# Redesigning a nanobody against a peptidase M1 domain

The target is a peptidase M1 alanyl aminopeptidase C-terminal domain-containing protein from Burkholderiales.

Target sequence: MAVAIEHPAFKMNNPNRVRSVIHAFCLNNPASFHQADGSGYAFCAESVLALDPINPQVAARLARGLDRWRHFAQPYQGHMLSALKQVAACETLSADVKEVVSKALAS

Starting nanobody, numbered sequentially: DVQLQASGGGSVQAGGSLRLSCVASQNIDDFGFMGWYRQVPGSQRERVALILLGIITYAGSVEGRFTISRDNAKNSIYLQMNNLKPEDSAVYYCRAFRSSLYWGQGTQVTVSS

The structures here are computed, so every effect on binding is a prediction.

## F33M and S100T

The binder's F33, in CDR1, packs against target F43 and E46, while its S100, in CDR3, hydrogen-bonds to target Q35. What do methionine and threonine do here?

The modelled interface improves, making this mutant the running best. M33 keeps the same partners and T100 adds a hydrogen bond to target S39, though binder L101 loses target A42. The added bond may help, but neither mutation is tested alone.

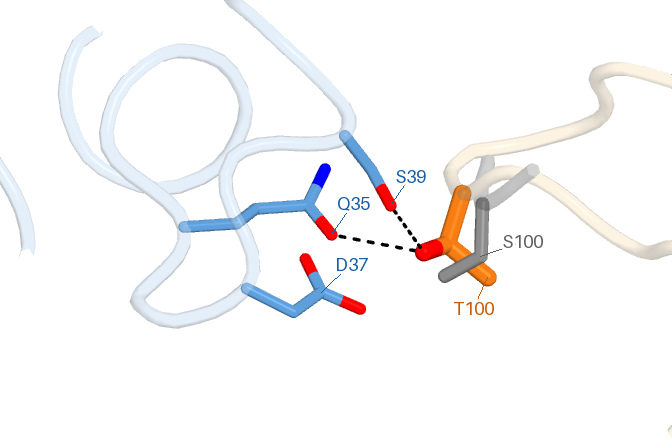
S100T near target Q35, D37 and S39, with the old side chain gray, the new one orange and target residues blue. The close-ups each come from a single predicted structure, whose polar contacts are dashed; the text counts only contacts that most of the models share.

## L101I

In CDR3, L101 packs against target S39 and hydrogen-bonds to it through the backbone. Can its isomer stand in?

The modelled interface deteriorates sharply, and L101 stays. No reliable pose emerges, suggesting that shape matters here as well as hydrophobicity.

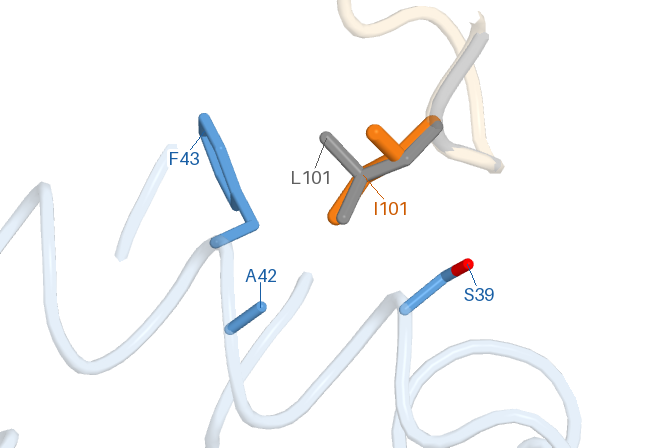
L101I overlaid on the earlier pose, near target S39, A42 and F43.

## L101A

How does alanine fare at the same contact with target S39?

Again the deterioration is large, and leucine remains. The mutant has no dependable placement; perhaps a methyl group offers too little packing.

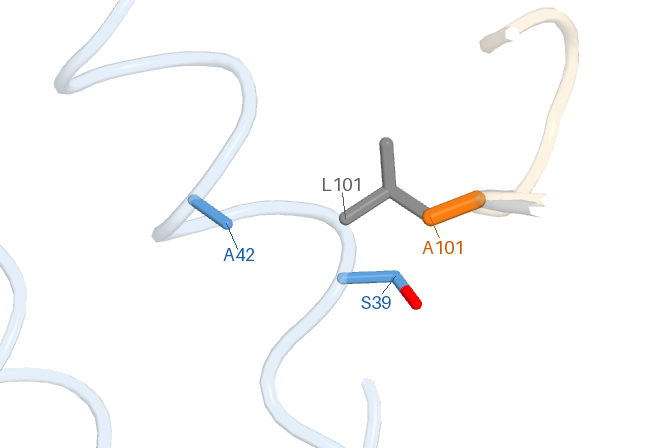
L101A overlaid on the earlier pose, near target S39 and A42.

## L52F, S99K and T100E

CDR2's L52 lies against target F43, E46 and S47. Binder S99 and T100 hydrogen-bond to target Q35, and T100 also to S39. What follows from adding a ring and two charges?

The modelled interface becomes far worse, so none is kept. Without a trustworthy pose, crowding at 52 and disrupted CDR3 bonds are both possible causes.

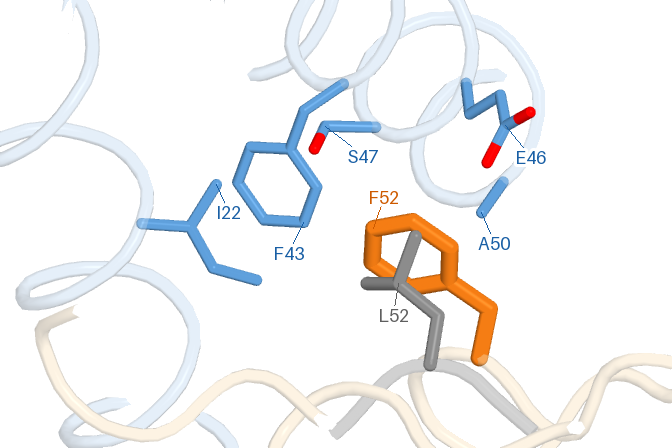
L52F near target I22, F43, E46, S47 and A50.

## I55F, F97L and L101V

CDR2's I55 touches target A50, L51 and I54, while CDR3's F97 meets target F25 and F43, and L101 meets S39. Can other hydrophobic shapes serve?

This set is dropped, as the modelled interface deteriorates badly. Its pose is uncertain. Losing F97's ring among target aromatics could contribute, as could enlarging position 55.

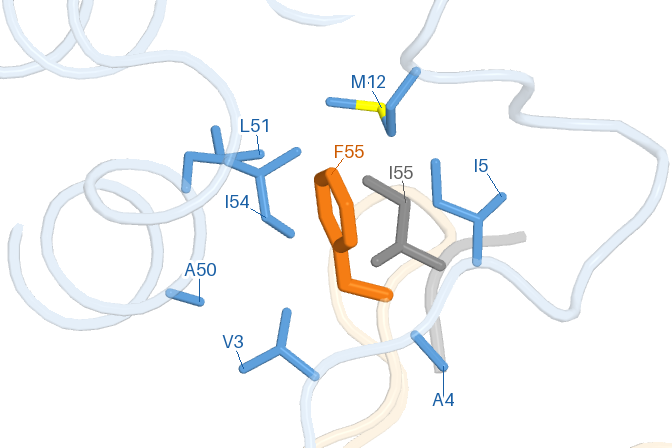
I55F near target A50, L51, I54 and their neighbours.

## I55L, Y58L and T100D

Here I55 sits against target A50, L51 and I54, binder Y58 against target A4, and T100 bonds to Q35 and S39. What do two leucines and an aspartate bring?

They bring a steep deterioration and are discarded. No convincing pose forms. D100 might be repelled by nearby target D37, but the mutations cannot be separated.

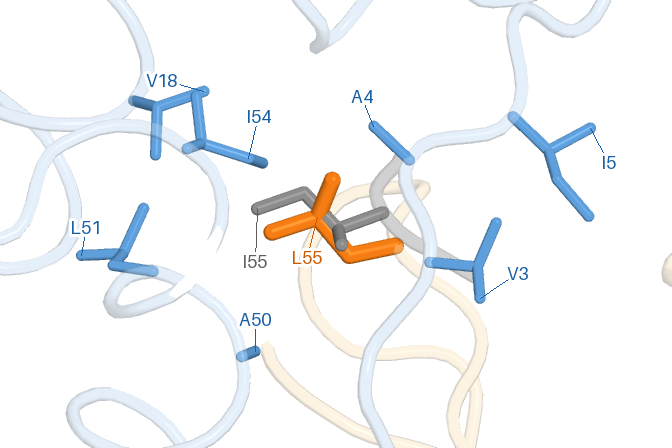
I55L near target A50, L51, I54 and their neighbours.

## G32K

CDR1's G32 only grazes target F43. What happens when it gains a long, charged side chain?

The modelled interface improves, and K32 joins the running best. Lysine packs against F43, probably using its hydrocarbon stem. Elsewhere, binder I51 and T57 gain contacts with target E6 and M1 respectively, and binder R70 forms a salt bridge with E6, so the benefit may be partly indirect.

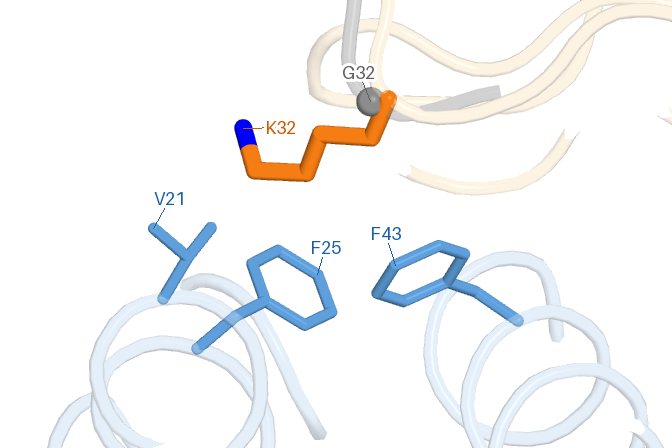
G32K near target V21, F25 and F43.

## D29N, M33F and L101V

CDR1's D29 has no consistent target partner, M33 touches target F43 and E46, and L101 holds target S39. How do these three replacements fare together?

The modelled interface improves, and all three carry forward. N29 still lacks a steady partner, F33 and V101 keep their predecessors' contacts, and binder I55 loses target L51. These contacts do not explain the gain. Valine is evidently workable at 101, so branching near the backbone cannot alone explain the isoleucine result.

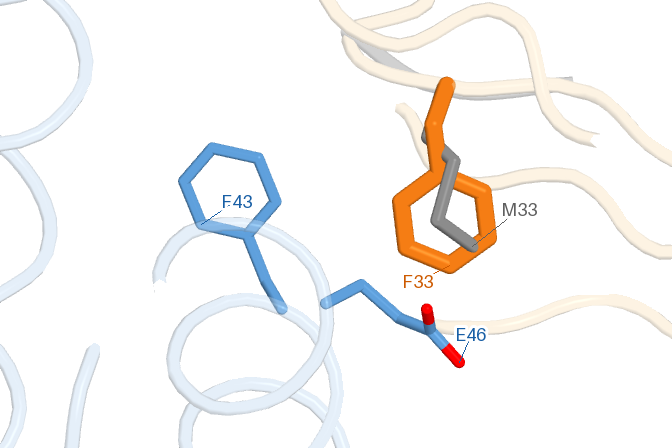
M33F near target F43 and E46.

## T57S

In CDR2, T57 rests on target A50. Does its methyl group matter?

The modelled interface holds about steady, and the running best keeps threonine. S57 scarcely reaches A50, suggesting that this contact contributes little.

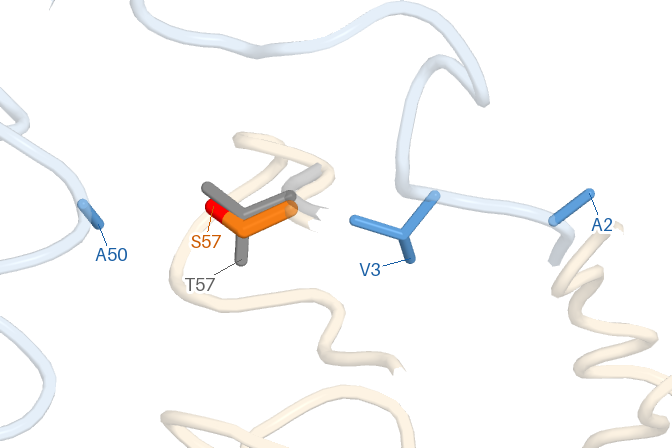
T57S near target A2, V3 and A50.

## F33W and L50F

Binder F33 touches target F43 and E46, and CDR2's L50 also touches E46. What do larger side chains do here?

The modelled interface deteriorates greatly, and both are set aside. W33 keeps its partners, but F50 makes only glancing contact with E46, and binder T100 loses its bond to target Q35. The combined bulk may disturb the fit.

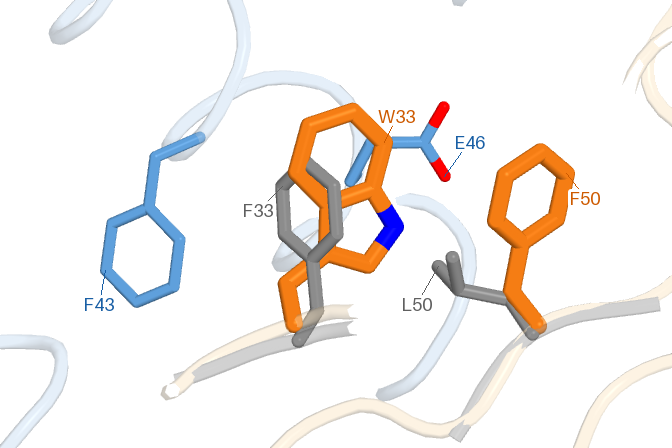
F33W and L50F near target F43 and E46.

## L52I and V101E

Binder L52 covers target F43, E46 and S47, while V101 meets S39. How does an isomer paired with an acid perform?

A severe deterioration leaves the running best unchanged. No pose is well supported. Glutamate may be costly to bury, though isoleucine's shape could also be responsible.

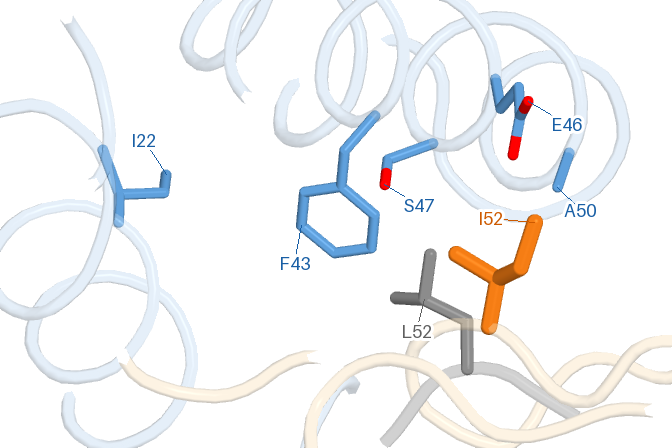
L52I near target I22, F43, E46, S47 and A50.

## K32M and L53F

Binder K32 now touches target V21 and F43, and CDR2's L53 touches V18, V21 and I22. What does more hydrophobic surface do?

The modelled interface deteriorates substantially, so neither stays. M32 trades V21 for F25, and F53 additionally reaches target A9, M12 and F43. However, the nanobody shifts: its L52 loses F43, its I56 loses E6, and its R95 loses a salt bridge to target E46. The new packing apparently cannot repay those losses.

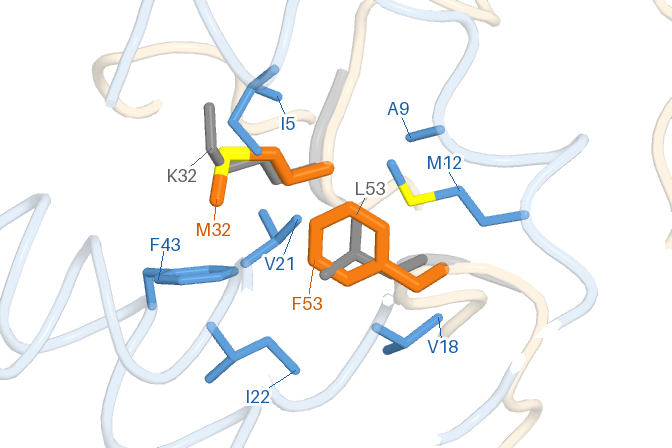
L53F and K32M near target M12, V18, V21, I22, F43 and their neighbours.

## R95Y

CDR3's R95 forms that salt bridge with target E46. Can tyrosine take over?

The modelled interface deteriorates drastically, and arginine remains. The mutant finds no credible pose, probably because a neutral ring cannot balance E46's charge.

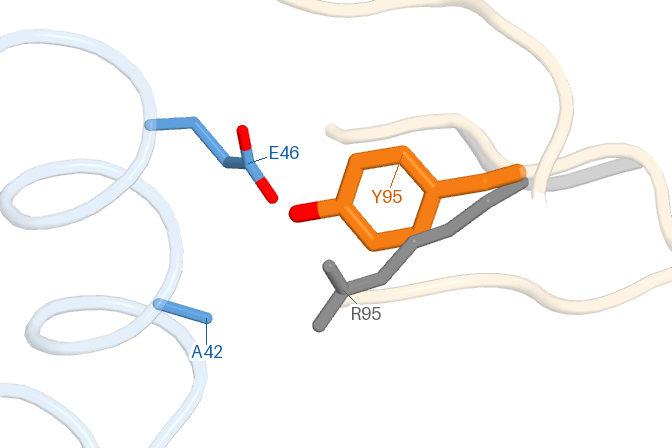
R95Y overlaid on the earlier pose, near target A42 and E46.

## I56W

CDR2's I56 packs against target A4 and E6 and shares a backbone hydrogen bond with A4. What does tryptophan make of this site?

The modelled interface deteriorates, so I56 stays. W56 touches target E6, H7 and F10 but gives up A4, while binder L52 loses target S47. The large ring may pull the backbones out of alignment.

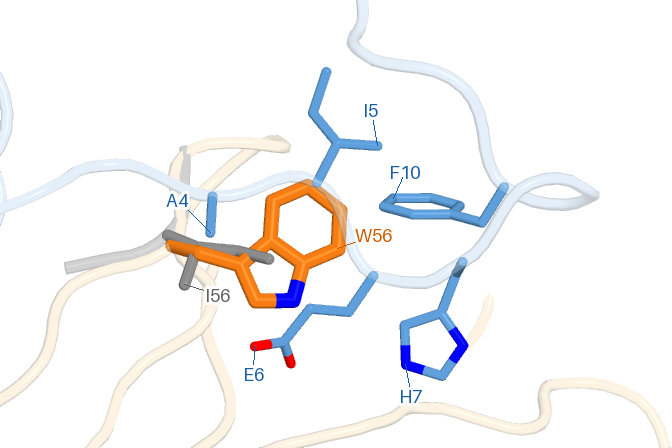
I56W near target A4, I5, E6, H7 and F10.

## G54L, F97W and V101A

CDR2's G54 bonds backbone to backbone with target E6. Binder F97 touches target F25, S39 and F43, and V101 holds S39. How does enlarging two and shrinking one turn out?

The deterioration is pronounced, and nothing carries forward. The pose is unresolved. Alanine at 101 already fared poorly alone, so the other mutations' effects remain unclear.

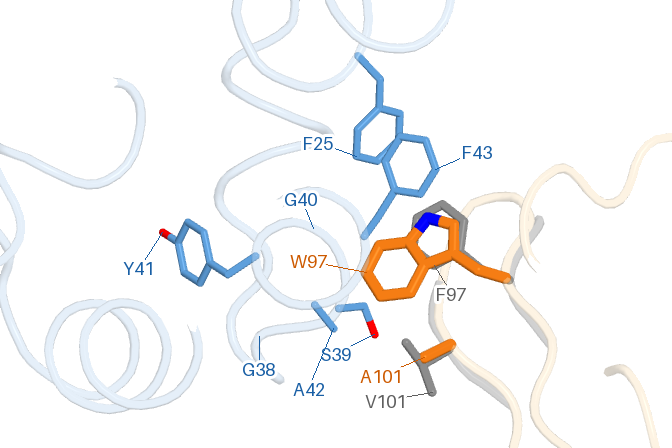
F97W and V101A overlaid on the earlier pose, near target F25, S39, F43 and their neighbours.

## S99G

Binder S99 hydrogen-bonds to target Q35 through its backbone. What if its side chain goes?

The modelled interface is essentially unchanged, and the running best retains serine. G99 preserves the bond, which needs no side chain, while binder R70 adds packing against target E6.

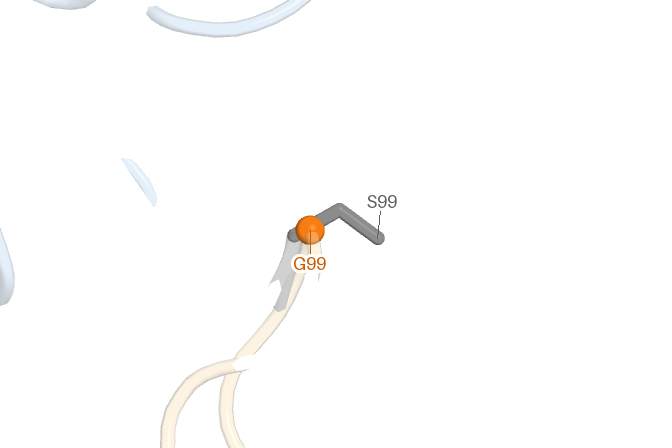
S99G, with no target residue close enough to draw.

## L52Y and I56V

Binder L52 meets target F43, E46 and S47, while I56 meets A4 and E6. What comes of growing one and trimming the other?

The modelled interface deteriorates heavily, and neither is adopted. No firm pose results. Tyrosine may crowd the target helix, though valine's share is unknown.

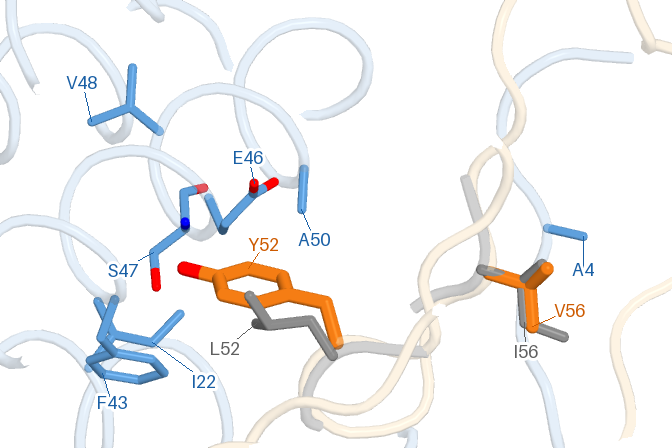
L52Y and I56V overlaid on the earlier pose, near target A4, F43, E46, S47 and their neighbours.

## What this target wants

The overall best carries D29N, G32K, S100T and L101V, with F33 restored. Its modelled interface is far better than the starting one and is predicted with confidence.

Final sequence: DVQLQASGGGSVQAGGSLRLSCVASQNINDFKFMGWYRQVPGSQRERVALILLGIITYAGSVEGRFTISRDNAKNSIYLQMNNLKPEDSAVYYCRAFRSTVYWGQGTQVTVSS

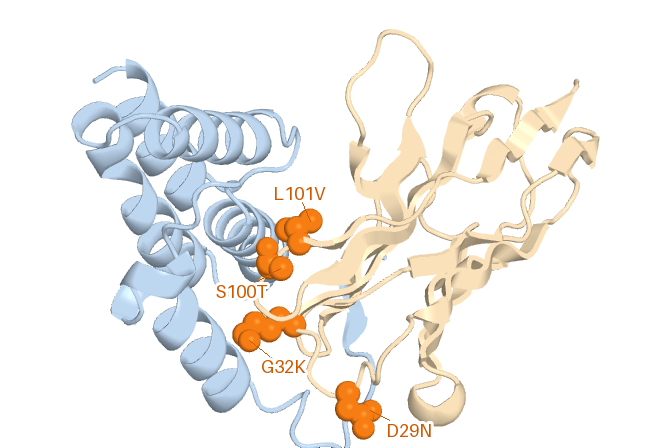
The final complex, target pale blue and binder pale orange, with changed side chains as orange spheres.

The predictions favor surrounding target E46 with the binder's positive R47 and R95 and hydrogen-bonding Y37, with R95 the one directly tested. Around target F43, they favor K32's long side chain, the rings of F33 and F97, and L52. Binder L50, L53 and I55 supply further aliphatic packing against the helices.

Along the target's N-terminal stretch, the favored design pairs the backbones of binder G54, I56 and Y58 with target E6, A4 and A2, supported by R70's salt bridge to E6. In CDR3, it places a small hydroxyl-bearing residue, T100, by target Q35, D37 and S39, and valine or leucine at 101. Positions 57 and 99 tolerate trimming.

The predictions argue against tyrosine at 95, isoleucine or alanine at 101, and tryptophan at 56. Larger aromatics elsewhere in CDR2 and acids at 100 or 101 also look unfavorable, although they appear only alongside other mutations.